# A minibinder for N-acetylglutamate synthase, mutant by mutant

The target was N-acetylglutamate synthase from Bacteroidota, possibly a single domain of it.

Target sequence: MNKLDFNNKTFSLITNSKNGEVDTETVFEYSQKGNLVTAEYHGGNIRYGKIISVLKSNELHMRYQCITTDDELKAGKAIAEISLNEQGKIKLKLNWEWLGGNQTIGTSEYIEN

Starting binder sequence: QKKLFSAIDWLIEGGIENDEDFLKKLAEILKADLNDPEELKKLYIKGDFYFFEFLSQNKVEYESKEEFQEKFLEFIKKKVQ

In silico complex, binder last:
């Protein structure tokens, strides 16, 4: 998994262990400078969202936040495991948690479009 | 080689949730009751949003944790007045 490059790539949700504001219509637009990997996202119940992450080994250590279509502010954190599918596309498997610590945790998978 | 303090590393390592002293100062500024779970949740979320905004307008490396936190708290104070 050397030389990963997230620049100019978009990602979409494959699966999520719980229903949430992100769905299959939500599109994530990634950028990267060194080990700093960032994204912006929208679609589904997401008006606008941002991700800041650091690439460490084969993981992204993420903080994310969004404003929903109902104008609710939400923020969370995740560790994403990075892999490639058979076509060489990047897949991210997240163990995520919403801030506020109220046991809203789960897993999800995203694929490079 | 001189070590600089990374605000991004601070965030990724837990940020406000893992810094009790900063959390208390933030709660005072935002007038939040740390003993109320709903107010604490909102405090974490608001702090995170201020942090992303702060990073969009400020440098990410500092001479110390104290310098970073002082500038970040000043930023928040200006936003809430």
């Amino acid at each position: 998994m050397n030389k990963l490059d997230f620049n100019n790539k978009t990602f979409s949700l494959i699966t999520n262990s719980k229903n949430g504001e992100v769905d299959t219509e939500t599109v994530f637009e990634y950028s990267q400078k060194g080990n700093l990997v960032t994204a912006e996202y929208h679609g589904g119940n997401i008006r606008y969202g941002k991700i800041i992450s650091v690439l460490k080994s084969n993981e992204l250590h993420m903080r994310y936040q969004c404003i929903t279509t109902d104008d609710e502010l939400k923020a969370g954190k995740a560790i994403a495991e990075i892999s490639l599918n058979e076509q060489g596309k990047i897949k991210l498997k997240l163990n995520w948690e919403w801030l506020g610590g109220n046991q809203t945790i789960g897993t999800s998978e995203y694929i490079e479009n | 080689q001189k070590k600089l303090f990374s605000a991004i590393d601070w965030l990724i390592e837990g940020g406000i949730e893992n810094d009790e002293d900063f959390l208390k100062k933030l709660a005072e500024i935002l007038k939040a009751d740390l003993n109320d779970p709903e107010e604490l949740k909102k405090l974490y979320i608001k702090g995170d949003f201020y942090f992303f905004e702060f990073l969009s307008q400020n440098k990410v490396e500092y001479e110390s944790k104290e310098e970073f936190q002082e500038k970040f708290l000043e930023f928040i104070k200006k936003k809430v007045q």

The structures and binding effects described here were all model predictions, and experiments might show something different.

## Helix 1 near the target's H61 and R63

The first mutant, L11I, was a poorer predicted binder than the starting design. In helix 1 of the binder, L11 had rested against the target's R63 and made a backbone hydrogen bond to it. Isoleucine kept that bond but lost the packing, perhaps because it branches closer to the backbone. The binder's E17 also lost its salt bridge with target K77, and its D48 lost contact with target L99.

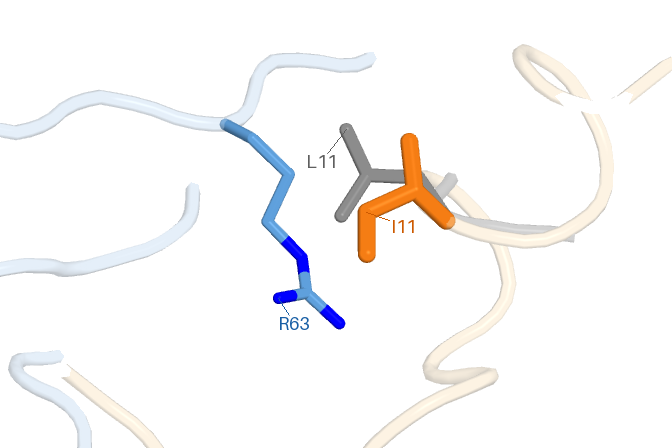
L11I beside target R63, with the old side chain in gray, the new one in orange and the target in blue. Here and below, any dashes link polar atoms that lie close in one sampled model; the text counts only contacts that most of the models share.

With I12S, one position along, computed binding went down sharply. I12 had lain against the target's H61, whereas the serine mutant could not be placed reliably on the target. Serine is small and polar, so the likely cost was the nonpolar surface that isoleucine had offered the histidine ring. The starting design remained the running best.

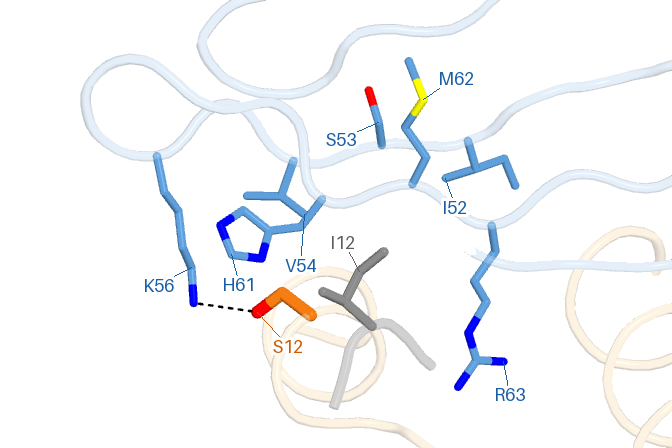
I12S among target residues including I52, V54, H61 and M62.

## Helix 3 along the target's strands

F52W, in helix 3, made predicted binding weaker. The phenylalanine had covered a patch formed by the target's K50, I51, I52, R63 and Q65. Tryptophan kept all of these and reached Y64 as well, but the binder's F49 lost target I67 and its D48 lost target L99. The larger ring may have won its extra contact by disturbing the fit of its neighbors.

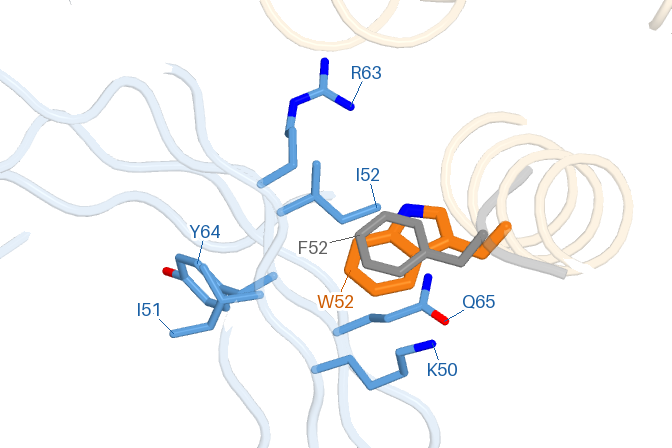
F52W with target K50, I51, I52, R63, Y64 and Q65.

The double mutant I45N+F52L brought a large predicted loss. Both positions lay in helix 3, where I45 had touched the target's L73 and F52 had covered the patch around target I52. No dependable model of the complex emerged. One substitution made a nonpolar side chain polar and the other removed an aromatic ring, and this mutant alone could not separate their effects.

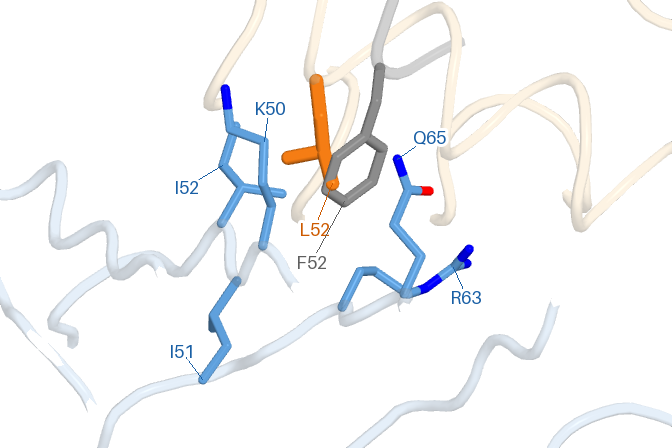
F52L with target K50, I51, I52, R63 and Q65.

On its own, I45N was predicted to be very harmful. The binder's placement was again uncertain, suggesting that asparagine's polar amide could not replace isoleucine against the target's nonpolar L73. I45N was therefore sufficient for a large loss, which left the effect of F52L unknown.

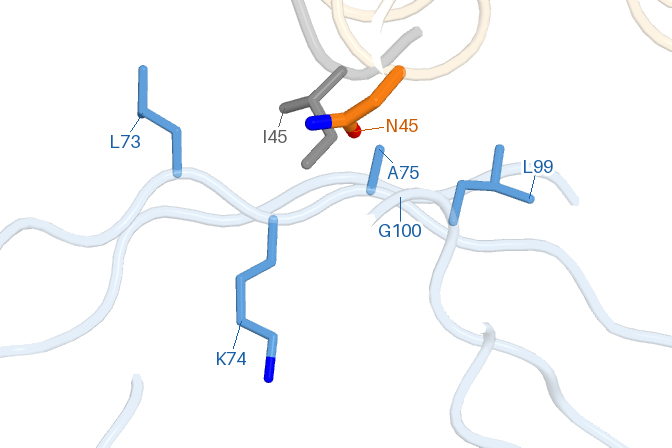
I45N with target L73, K74, A75, L99 and G100.

One helical turn further on, F49I gave a much poorer predicted binder. The ring of F49 had spread across the target's Q65, C66, I67 and L73, and the mutant yielded no trustworthy bound arrangement. Since isoleucine is also hydrophobic, the position appeared to depend on the reach or flat shape of the ring.

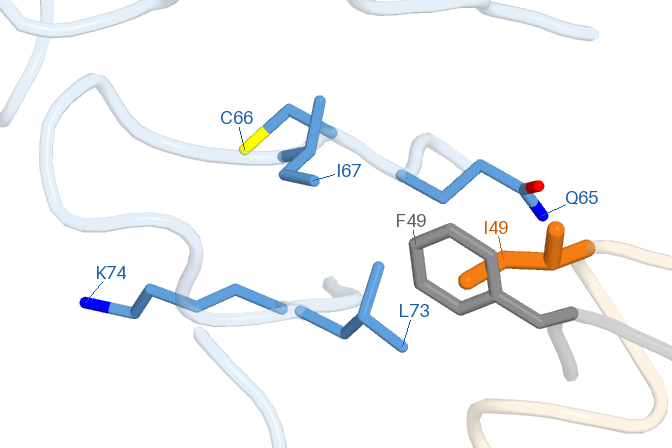
F49I with target Q65, C66, I67, L73 and K74.

With Y44I+L55M, both in helix 3, computed binding went up. Y44 had only grazed the target's loop residues L99 and G100, and I44 made no consistent contact. L55 had just brushed target I52, while M55 settled against both I52 and L36, a nonpolar surface suited to its long, flexible side chain. That offered a plausible explanation, although neither substitution was tested alone. The gain came despite binder E17 losing target K77 and binder D48 losing target L99. Both substitutions were carried forward in the new running best.

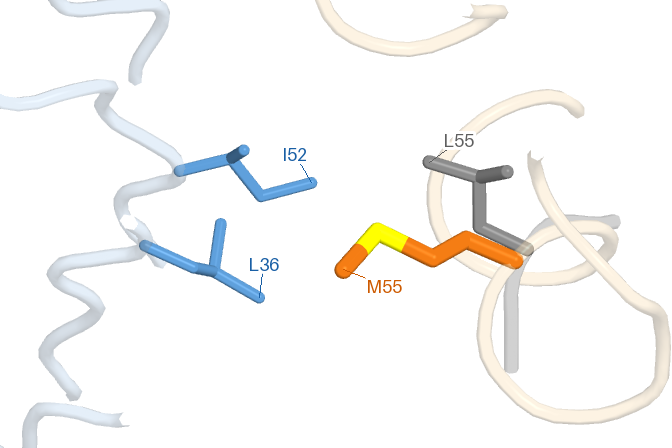
L55M beside target L36 and I52.

Predicted binding was far weaker for D9N+F49L. In helix 1, position 9 skimmed the target's V54 both before and after the change. In helix 3, leucine kept target Q65 and L73 but lost C66 and I67, and the binder's D48 gave up a hydrogen bond to Q65. The contacts pointed toward the missing ring, though removing the charge of D9 could also have mattered.

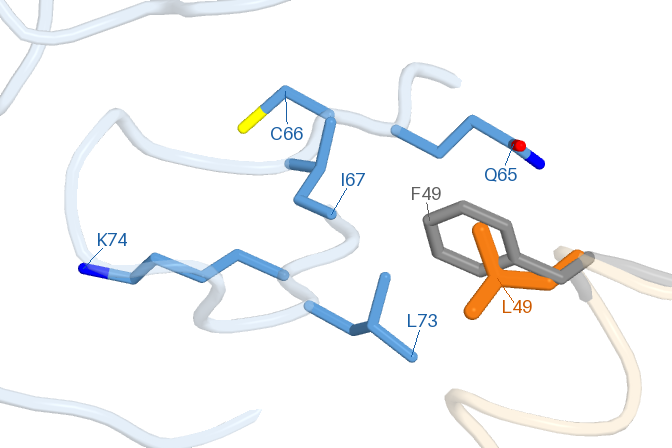
F49L with target Q65, C66, I67, L73 and K74.

## Charged side chains near the target's G100, K56 and R63

K41S+D48E, a pair in helix 3, produced a predicted loss. In the running best, K41 had lain along the target's G100 and G101; serine still touched G100 and hydrogen-bonded to the backbone of G101. E48 preserved the aspartate's salt bridge with target R63 and its backbone hydrogen bond to Q65, but lost the other hydrogen bond to Q65 and exchanged target A75 for L99. The binder's M55 also came off target I52. The longer acid may have fitted less neatly, but either substitution could have been responsible.

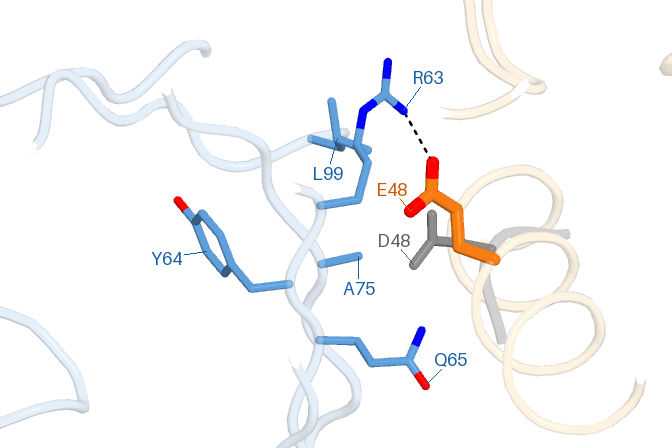
D48E with target R63, Y64, Q65, A75 and L99.

Back in helix 1, E13L was predicted to be harmful. E13 had formed a salt bridge with the target's K56 in the running best. Leucine, which cannot pair with a charge, found no lasting partner, and the binder's F49 lost target I67. The simplest reading was that a useful charge pair had been traded for nonpolar surface with nothing to cover.

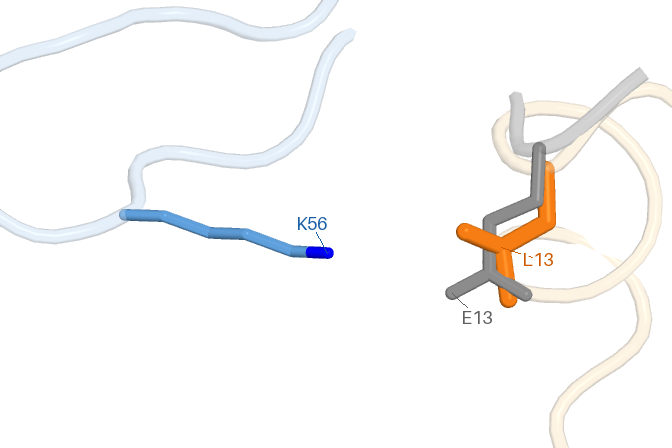
E13L beside target K56.

Computed binding fell steeply with K41E. Like serine before it, glutamate touched the target's G100 and hydrogen-bonded to the backbone of G101, where lysine had lain against both. So modest a change in contacts did not explain the size of the loss. Reversing the charge may have been unfavorable over a longer range.

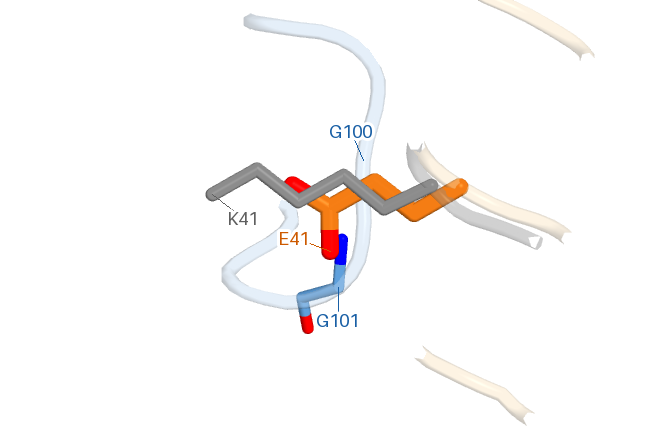
K41E beside target G100 and G101.

D48Q made predicted binding stronger. The aspartate had formed a salt bridge with the target's R63, hydrogen-bonded to Q65 and touched A75. Glutamine gave up the salt bridge and the A75 contact, but hydrogen-bonded to R63, Q65 and the backbone of Y64 while lying against R63. The binder's I44 also gained contact with target L99. Glutamine is about as long as glutamate, but its amide can donate hydrogen bonds as well as accept them, which probably suited this stretch of strand. D48Q joined Y44I+L55M in the running best.

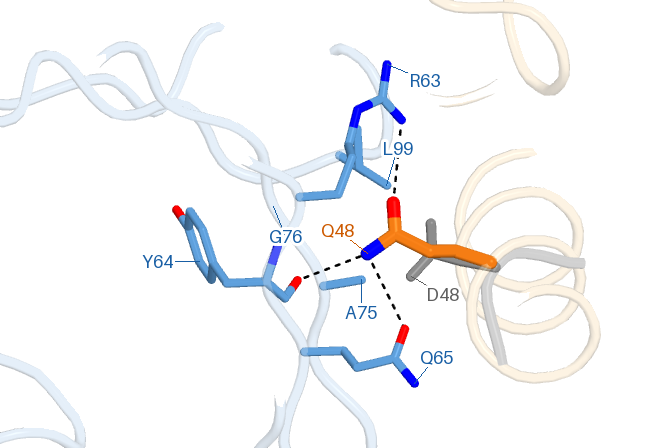
D48Q among target residues including R63, Y64, Q65 and A75.

## Across helix 1, the adjoining loop and helix 3

E17S+F49L was a far poorer predicted binder than the new running best. The binder's loop residue E17, by now paired with the target's R63, lost that salt bridge on becoming serine. F49 had covered target Q65, C66 and L73, whereas leucine held only Q65, adding a backbone hydrogen bond to it. Binder Q48 lost its own hydrogen bond to Q65. Both mutants containing F49L had thus fared badly, in keeping with F49I, though each carried another substitution.

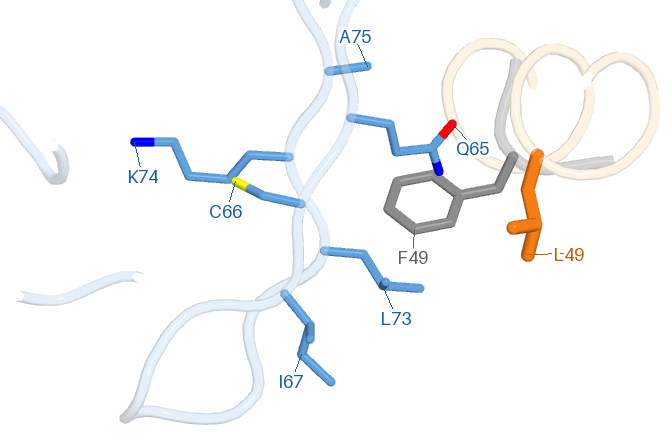
F49L among target residues including Q65, C66, I67 and L73.

With I12D, computed binding went down. Isoleucine had contacted the target's H61 and M62; aspartate stayed against H61, hydrogen-bonded to it and formed a salt bridge with target K56. Nearby, however, binder I8 moved from target L36 to V54, and binder M55 lost target L36 and I52. The new polar bonds apparently did not make up for the lost nonpolar packing. They might explain why this loss was smaller than that of I12S, although the two were made in different backgrounds.

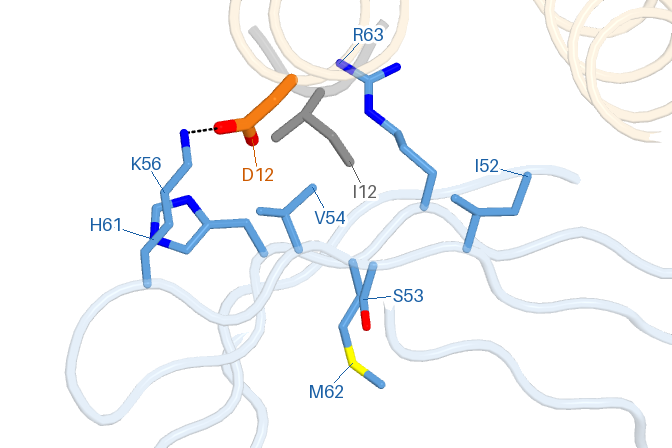
I12D among target residues including V54, K56, H61 and M62.

I8A+I45N led to a large predicted loss. In helix 1, I8 had leaned on the target's L36, but alanine scarcely reached L36 or V54. I45 had sat against target L73 and A75, while asparagine made only glancing contact with A75 and L99. Binder Q48 swapped its hydrogen bond to target Q65 for one to the backbone of G76. New contacts from binder I12 to target V54 and from binder E13 to target K56 did not compensate. Because I45N had been so damaging alone, the cost of I8A remained unclear.

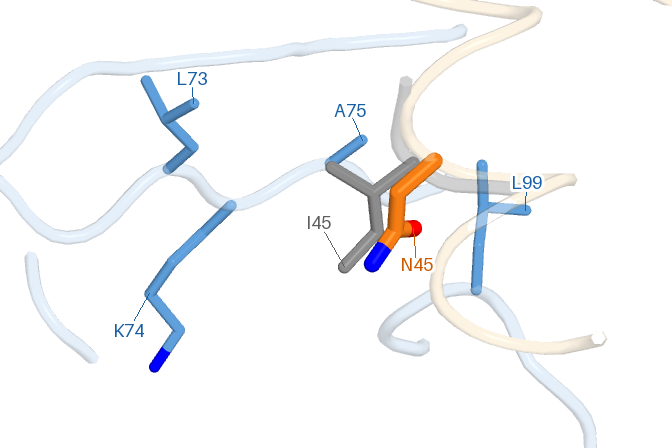
I45N with target L73, K74, A75 and L99.

Predicted binding was about the same with I16L+I44Y. Position 16, in the binder's loop, had no persistent contact with either side chain. The restored tyrosine touched the target's L99, as isoleucine had, and G100 too, while binder E13 gained a salt bridge with target K56. This tolerance at position 44 hinted that L55M had supplied the earlier gain, without proving it. The running best stayed as it was.

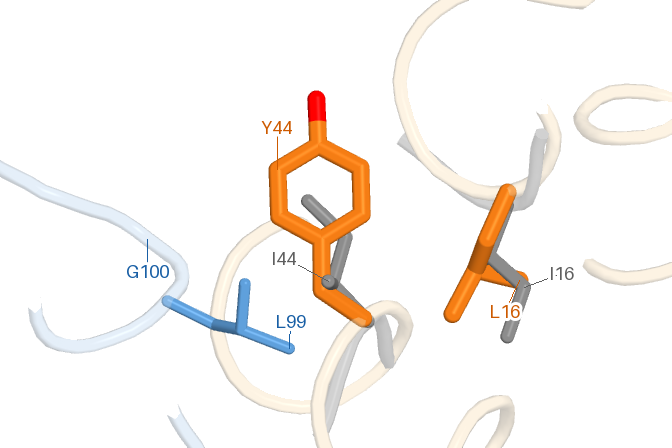
I16L+I44Y with target L99 and G100.

L11F+G14R was predicted to be harmless, with no clear benefit. Unlike isoleucine, phenylalanine at position 11 preserved both the packing and the backbone hydrogen bond with the target's R63. In the binder's loop, G14 had hardly met R63, and R14 made a backbone hydrogen bond to it. Elsewhere, binder I12 traded target M62 for I52, E13 paired with target K56, I45 reached target K74, and Q48 lost its hydrogen bond to target Q65. These changes may have roughly canceled, and neither substitution was kept.

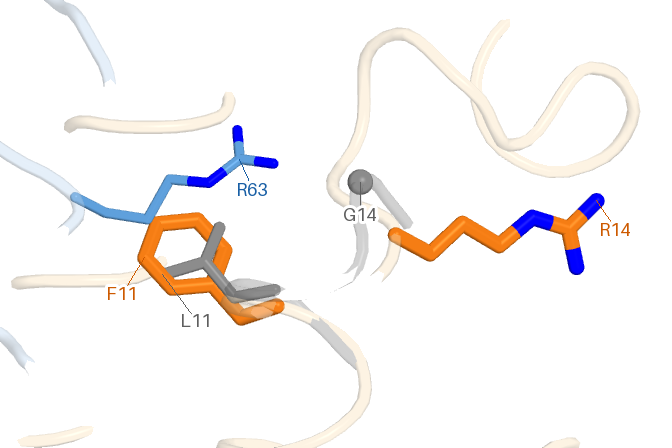
L11F+G14R beside target R63.

For K41L+F49Q, predicted binding was much weaker. K41 had touched the target's G100, and F49 had covered its Q65, C66 and L73, but the mutant complex was too uncertain for new contacts to be read. Losing both the positive charge and the aromatic ring fitted the earlier losses at these positions, although their shares could not be separated.

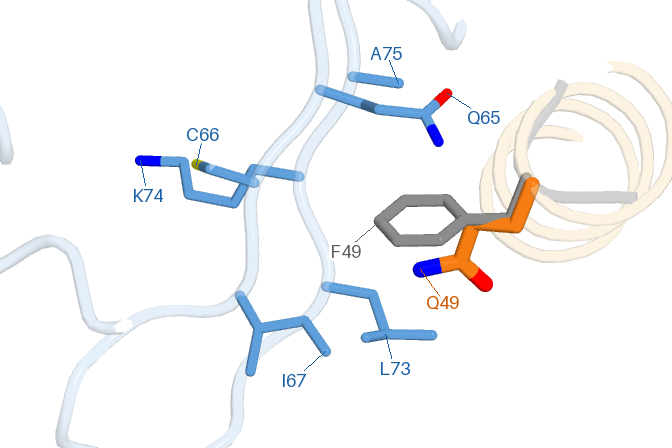
F49Q laid onto the earlier design's pose, with target residues including Q65, C66, I67 and L73.

## The interface as a whole

The best design overall carried Y44I+D48Q+L55M. It was a far better predicted binder than the start, and its interface was modelled with confidence.

Final binder sequence: QKKLFSAIDWLIEGGIENDEDFLKKLAEILKADLNDPEELKKLIIKGQFYFFEFMSQNKVEYESKEEFQEKFLEFIKKKVQ

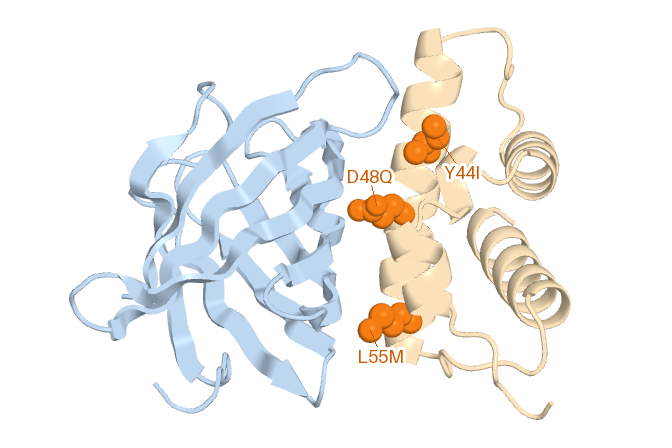
The whole final complex, with the target in pale blue, the binder in pale orange and the side chains changed by Y44I+D48Q+L55M as orange spheres.

The predictions favored a binder that laid well-fitted nonpolar side chains across the target's strands. Helix 3 carried much of this interface, with isoleucine at 45 against target L73 and A75, phenylalanine at 49 over Q65, C66 and L73, and phenylalanine at 52 on the patch around target I52. Methionine at 55 probably helped by extending that surface to target L36. Amid these, position 48 did best as glutamine, hydrogen-bonding to target R63, Y64 and Q65.

In helix 1, the predictions favored isoleucine at 12 against target H61, and a side chain at 11 able to lie against target R63, such as leucine or possibly phenylalanine. They also favored keeping glutamate at 13 near target K56 and, in helix 3, lysine at 41 near target G100. Binder positions 14, 16 and 44 seemed more tolerant, though they were changed only in pairs.

The changes to avoid, by these predictions, were polar replacements at 12 or 45, loss of the ring at 49, tryptophan at 52, isoleucine at 11, leucine at 13 and a negative charge at 41. An added contact or salt bridge was no assurance of stronger predicted binding, especially when nearby packing was lost along the way.